Target, a DUF1244 domain-containing protein from Qipengyuania: MDTNTDPLDQLDDAVAAQAFRRLVRHLRHRHDAQNIDLMGLSGFCRNCLADWIIDAGFEGDKLAARELIHGMPQAEWKETRQTPATDEQLARMEASVAKNRVD

Starting binder, a nanobody (VHH): DVQLVESGGGLVQPGGSLRLSCAASGDLYYIIDMGWYRQAPGKQRELVATISRRGTANYADSVKGRFTISRDNAKNTVYLQMNSLRPEDTAVYYCNALQLNRDYGLEYYWGQGTLVTVSS

A model of the two together, with the target as the first chain:
């Protein structure tokens, strides 16, 4: 039925997987885009992608998923890439994440 | 690790009042939302009230005007003042919180629940 079929669901799994891997590697390269800012803009970040691969069936734990997504251990990312969030960044994140709820 | 502990439940007569408290503790960084849900026997868990960090509250229609949610951000504690209680308010009340942790992960936490019984 047309109302039940999103054309995205028909995308070949191998094509979708390669595009996803490109997205992940792009986000690693663009480490200047802080997770807090990604959440403020779009309501998700690299940590969300780690959660999503777990939801999709990744058999490792949360730290393993985050390492897969970030390309390094979470502790190393936090030490070398992450900057402390400002009050403004936290406020933007809070307002943006509130929009994730689907009515 | 984060823990939510509810208190303040009990037995009360119709028309009475109770105040629930829920304190968050553990590895806390930035609690975004806190709230209360309830579940009566044989029914689905339902939202009662939520409150944002800035104090913006949202209520289920069934409790508007009778319940007031409030929050003390310094104590990481949420309260539910329940007035004009009715037998249909009988349920286990669960505290809920959404946090951004220090790794900038979004995580939901639930308390163990506190029983509220409204009966003659």
């Amino acid at each position: 039925m047309d109302t039940n079929t999103d054309p995205l669901d028909q995308l070949d799994d191998a094509v979708a997987a390669q595009a996803f891997r490109r997205l992940v590697r792009h986000l690693r390269h663009r480490h200047d885009a802080q997770n807090i800012d990604l959440m403020g803009l779009s309501g998700f970040c690299r940590n969300c992608l780690a959660d999503w691969i777990i939801d999709a069936g990744f058999e490792g734990d949360k730290l393993a998923a985050r390492e897969l997504i970030h390309g390094m251990p979470q502790a190393e990312w936090k030490e070398t890439r992450q900057t402390p969030a400002t009050d403004e960044q936290l406020a933007r994140m809070e307002a943006s994440v509130a929009k994730n709820r689907v009515d | 690790d984060v823990q939510l502990v509810e208190s303040g439940g009990g037995l009360v007569q119709p028309g009475g009042s109770l105040r629930l408290s829920c304190a968050a503790s553990g590895d806390l960084y930035y609690i975004i939302d806190m709230g209360w849900y309830r579940q009566a026997p044989g029914k689905q868990r339902e939202l009662v009230a939520t409150i944002s960090r800035r104090g913006t509250a949202n209520y289920a229609d069934s409790v508007k005007g009778r319940f007031t949610i409030s929050r003390d951000n310094a104590k990481n504690t949420v309260y539910l003042q329940m007035n004009s209680l009715r037998p249909e308010d009988t349920a286990v009340y669960y505290c809920n919180a959404l946090q951004l942790n220090r790794d900038y992960g979004l995580e939901y936490y639930w308390g163990q629940g506190t029983l509220v019984t409204v009966s003659s």

The site was mostly helical. On one side, binder Y30 and I32 (CDR1) and R53 (CDR2) lay against a target helix bearing L90, M93 and E94. The binder's CDR3 covered the hydrophobic target residues I36, M39 and V97 and extended to a polar patch around target N47, R66, Q74, K78 and Q82. Numbering is sequential along each chain and follows no antibody scheme. All structures and effects were computed, and none was confirmed by experiment.

The mutant Y30P/Y108H ranked far lower than the start, which remained the working design. Binder Y30 had rested on target L90 and M93 and hydrogen-bonded to E94, whereas binder Y108 only grazed target R101. The mutant could not be placed reliably. Proline may have removed useful packing or distorted CDR1, but the mutations were not separated.

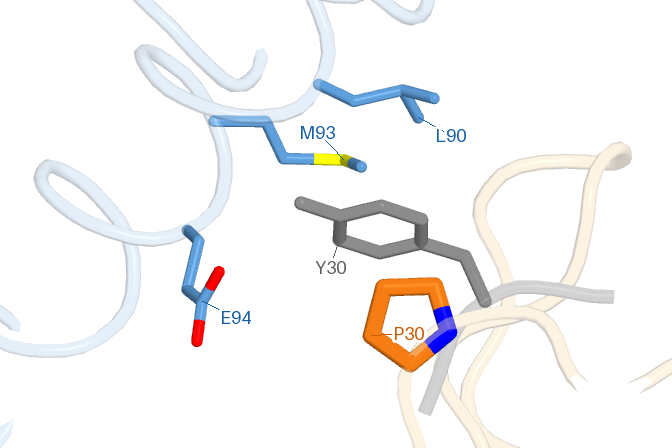
Y30P beside target L90, M93 and E94, with the old side chain in gray, the new one in orange and target residues in blue. Only one of the repeated predictions is pictured each time, with dashes for its possible hydrogen bonds; some don't hold up in repeat predictions, and the text doesn't count them.

Y30R/L98E/R102Y was predicted to be strongly deleterious and was discarded. Besides replacing Y30, it altered binder L98, at the edge of target V97, and binder R102, whose backbone hydrogen-bonded to target Q82. No dependable complex emerged. New charges beside the hydrophobic face of the target helix were one plausible cause.

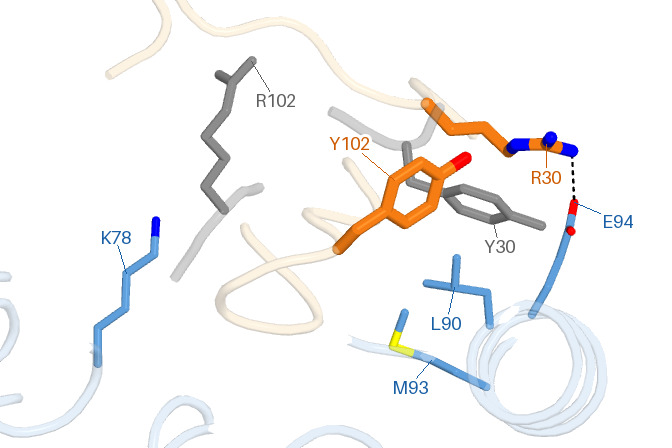
Y30R and R102Y with target K78, L90, M93 and E94.

S52E/R53K left the ranking about unchanged and was not kept. Binder position 52 stayed peripheral, with the glutamate just reaching target E94 and A98. Binder K53 preserved the positive charge and exchanged the arginine's packing against target E94 for a backbone hydrogen bond, apparently an even trade.

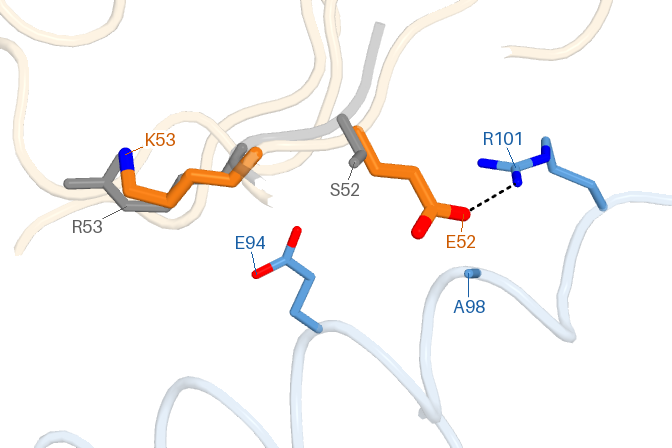
S52E and R53K with target E94, A98 and R101.

Y104D/E107Y gave a large predicted loss and was dropped. Binder Y104 had packed against target I36 and Q82 and hydrogen-bonded to the target backbone at T83 and A85, while binder E107 formed a salt bridge with target K62. The mutations removed both an aromatic contact and a charge pair, and without a trustworthy binding geometry neither could be singled out.

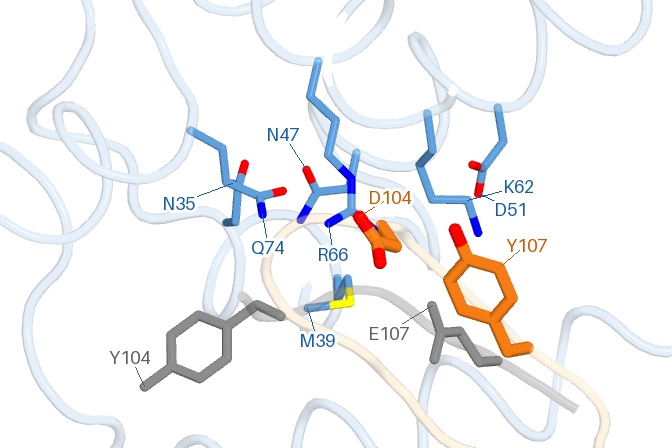
Y104D and E107Y laid onto the earlier design's pose, with target N35, M39, N47, D51, K62, R66 and Q74.

I32R/L106V ranked far below the start and was rejected. Binder I32 had contacted target M93 and E94, and binder L106 had covered target M39 and V97. The mutant's placement was uncertain. A long, charged arginine and a shorter valine may each have fitted this largely nonpolar surface poorly.

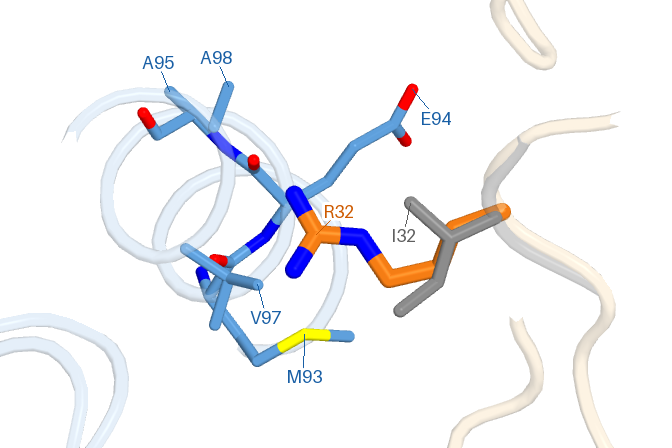
I32R laid onto the earlier design's pose, with target M93, E94, A95, V97 and A98.

Y104D/G105S was predicted to be beneficial and became the working design. Binder D104 gave up the tyrosine's contacts with target I36, T83 and A85 but kept a backbone hydrogen bond to target N47. It also packed against target N35 and hydrogen-bonded to Q82. Binder S105 settled against target N47, which glycine had hardly reached, although binder D103 lost a hydrogen bond to target Q74 and a salt bridge to K78. Small polar residues plausibly suited this amide-rich patch. The earlier loss with Y104D therefore probably reflected either E107Y or a need for serine beside the aspartate.

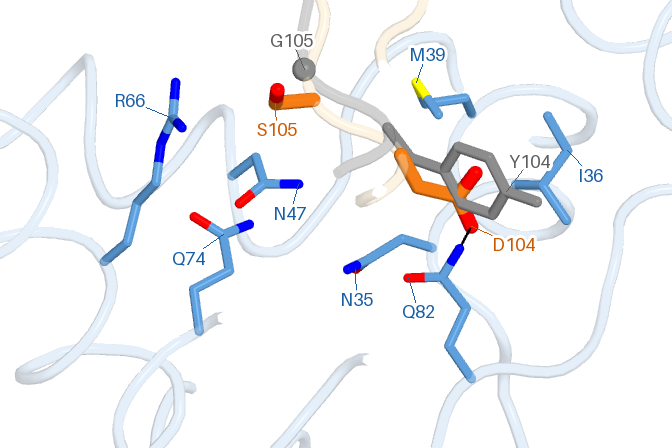
Y104D and G105S with target N35, I36, M39, N47, R66, Q74 and Q82.

G55V/R102D was predicted to be neutral and was not carried forward. Binder position 55 made no consistent contact before or after. Binder D102 kept the backbone bond to target Q82 and added packing and a salt bridge with target K78. This better charge match brought no net gain, perhaps because binder Y30 and L100 lost their packing against target M93 and M39, respectively.

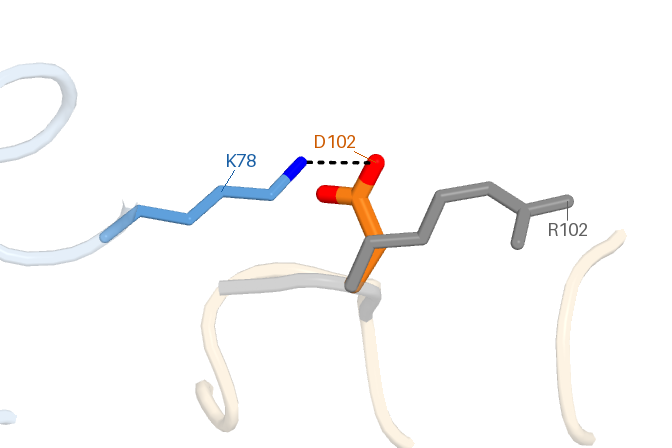
R102D beside target K78.

Y30L/R102E/D103N ranked level with the working design, which stood. Binder E102 paired with target K78, while binder N103 lost the aspartate's salt bridge to target R66 and hydrogen-bonded to Q74, so the effects may have cancelled. Binder L30 retained only the contact with target L90, suggesting that a nonpolar side chain could substitute for tyrosine there.

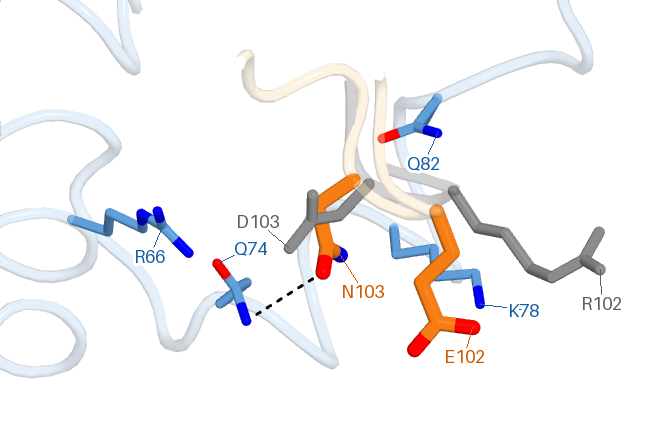
R102E and D103N with target R66, Q74, K78 and Q82.

S52F/N58I/R102D produced a predicted gain and was adopted. Neither S52 nor N58 of the binder had held a stable contact. Binder F52 now lay across target E94, A98 and R101, and binder I58 brushed target A98, R101 and V102. Binder D102 again paired with target K78, and binder Y37 hydrogen-bonded to target R101. Because R102D had appeared in a neutral mutant, the CDR2 mutations were the likelier source of the gain. The small target A98 probably left room for a ring between its longer neighbours.

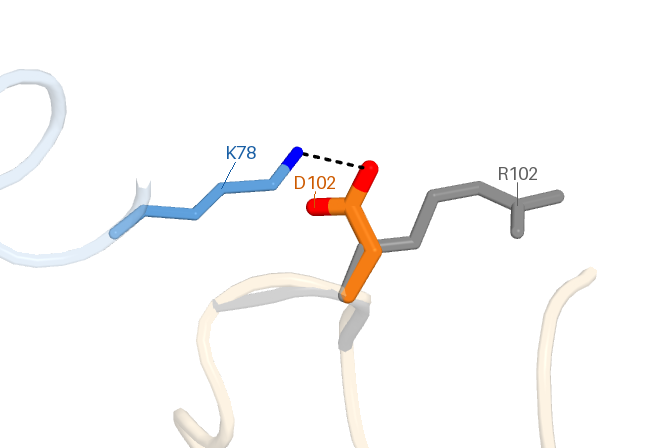
R102D with target K78.

T50Q/D103L ranked lower and was set aside. Binder Q50 packed against target R101, which threonine had only grazed. Binder L103 kept the backbone bond to target N47 and lay against Q74 and K78, but could not form the salt bridge with target R66. Losing an acid in this basic patch may explain the result, although binder F52 and R54 also lost contacts with target E94.

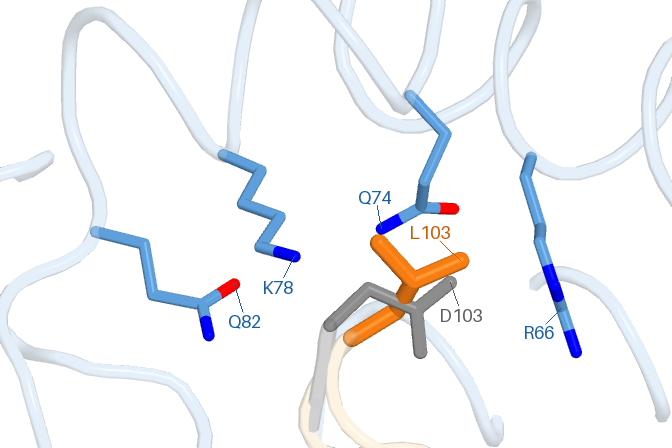
D103L with target R66, Q74, K78 and Q82.

D33S/F52D/S105G was predicted to be deleterious and was not retained. In the working design, binder D33 packed against target R101 and formed a salt bridge with it; serine did neither. Binder D52 replaced aromatic packing with a negative charge near target E94, and binder G105 loosened the contact with target N47. Any of these changes could have contributed.

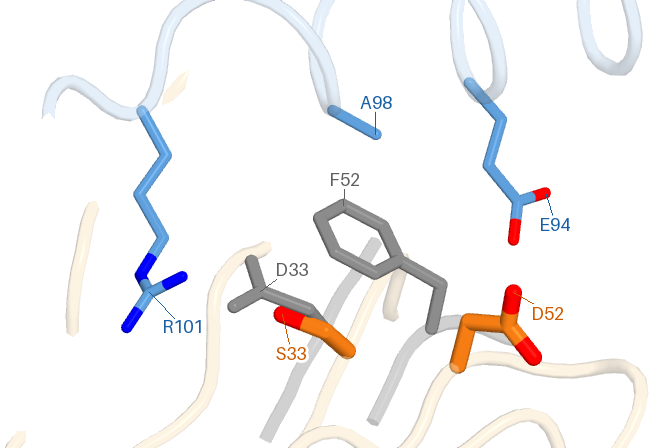
D33S and F52D with target E94, A98 and R101.

L106F/Y108D ranked higher and became the working design. Binder L106 had by then packed only against target M39, whereas F106 spanned target M39, M93 and V97. Binder I32 and F52 also gained contact with target V97, and binder I58 with target A98. Position 108 of the binder remained at the fringe of target R101. Fuller coverage of the hydrophobic patch was the simplest explanation, though an acid near that arginine may have helped.

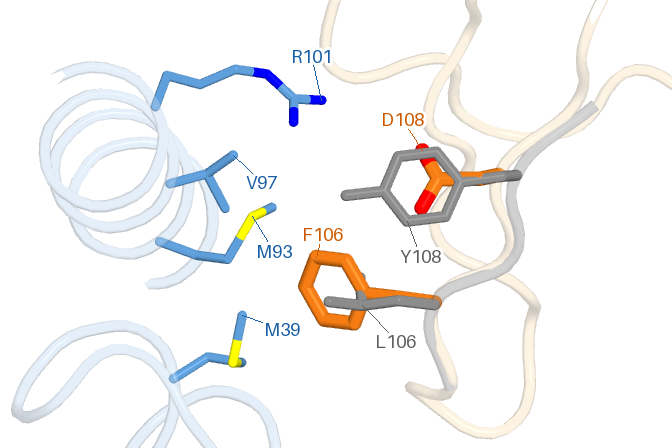
L106F and Y108D with target M39, M93, V97 and R101.

L28I/G55V made no appreciable difference to the ranking and was not kept. Neither binder position engaged the target consistently with either side chain, in keeping with the neutral prediction.

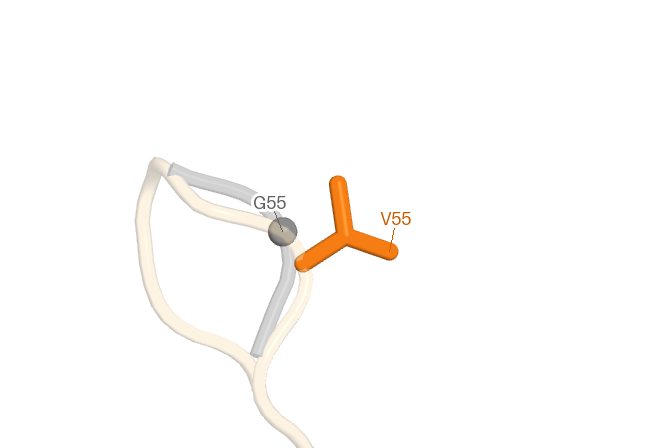
G55V, with no target residue close enough to be drawn.

For G55V/N96D, the predicted effect was neutral and the working design was unchanged. Binder V55 stayed clear of the target, and binder D96, like the asparagine before it, only skimmed target R101.

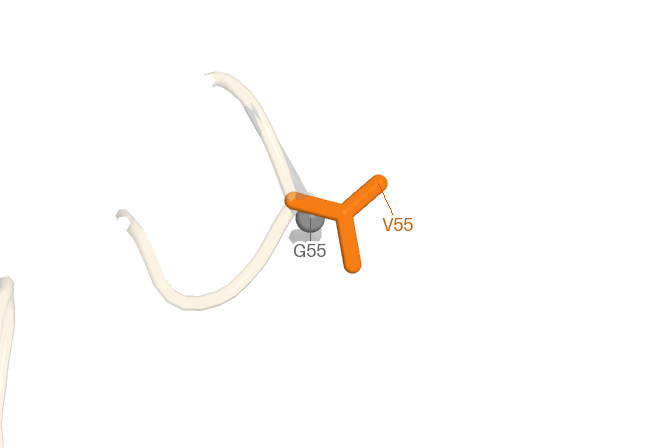
G55V in close-up, with no target residue within drawing range.

G55V/E107D ranked about the same as the working design and was not adopted. Binder V55 lightly touched target E94, A95 and A98. Binder D107 formed a salt bridge with target K62, which E107 no longer made, but binder F106 lost contact with target V97. An added charge pair was again insufficient for a predicted gain.

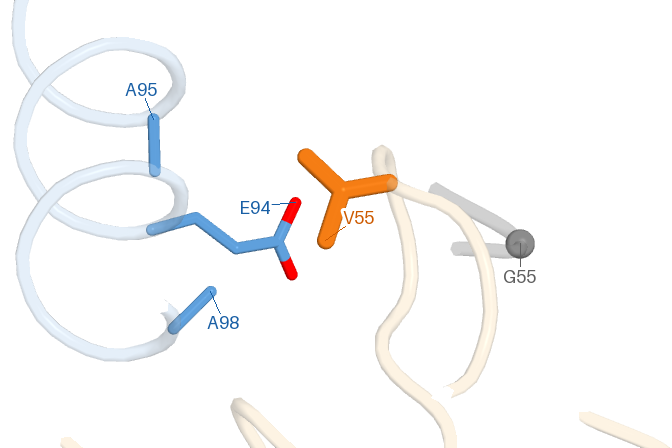
G55V with target E94, A95 and A98, the old binder laid onto the new pose.

M34E/N96D/F106L brought a predicted loss and was discarded. Binder L106 kept target M39 and V97 but no longer reached M93, and binder I32, F52 and I58 lost packing at target V97 or A98. New salt bridges from binder D96 and D108 to target R101 did not make up the difference. Binder position 34 made no stable target contact, but it usually points into the nanobody core, where glutamate may also have been disruptive.

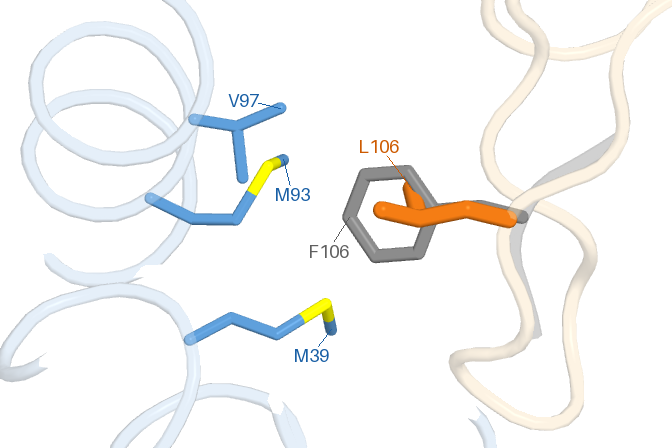
F106L with target M39, M93 and V97.

T50A/F52L was predicted to be strongly deleterious and was rejected. Binder position 50 remained in marginal contact with target R101. Binder L52 retained target A98 but lost the ring's contacts with target E94, V97 and R101. This suggested a need for a broad aromatic surface, although an effect of T50A could not be excluded.

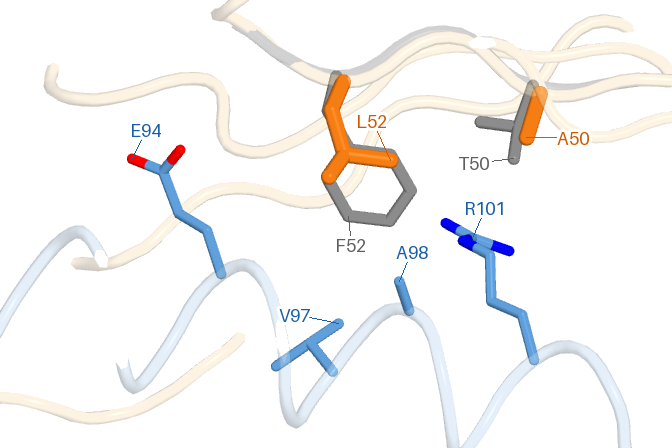
T50A and F52L with target E94, V97, A98 and R101.

The best design overall carried S52F/N58I/R102D/Y104D/G105S/L106F/Y108D. It ranked far higher than the start, and its interface was predicted with confidence.

Final binder: DVQLVESGGGLVQPGGSLRLSCAASGDLYYIIDMGWYRQAPGKQRELVATIFRRGTAIYADSVKGRFTISRDNAKNTVYLQMNSLRPEDTAVYYCNALQLNDDDSFEDYWGQGTLVTVSS

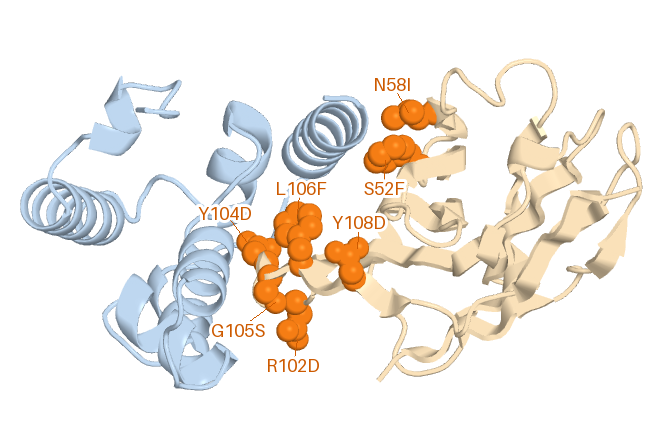
The whole final complex, with the target in pale blue, the binder in pale orange and side chains that differ from the start as orange spheres.

The predictions favored broad hydrophobic coverage of the target helices, with binder F52 over target E94, V97, A98 and R101, and binder F106 across target M39, M93 and V97. Nonpolar contacts supported these rings: binder I32 on target M93 and V97, binder I58 around target A98 and V102, binder L100 on target I36, and tyrosine or leucine at binder position 30 on target L90. At the polar patch they favored small polar side chains, with binder D104 and S105 against target Q82 and N47. Acids faced the target's basic residues, with binder D33, D102 and D103 pairing with target R101, K78 and R66, respectively, although extra salt bridges did not reliably raise the ranking.

The predictions disfavored mutants with proline or arginine at binder position 30, arginine at 32, glutamate at 34 or 98, or tyrosine at 107. The same held for those that replaced either phenylalanine with a smaller side chain or removed the acid at 33 or 103. Because every mutant combined several mutations, these preferences for individual positions remained inferences.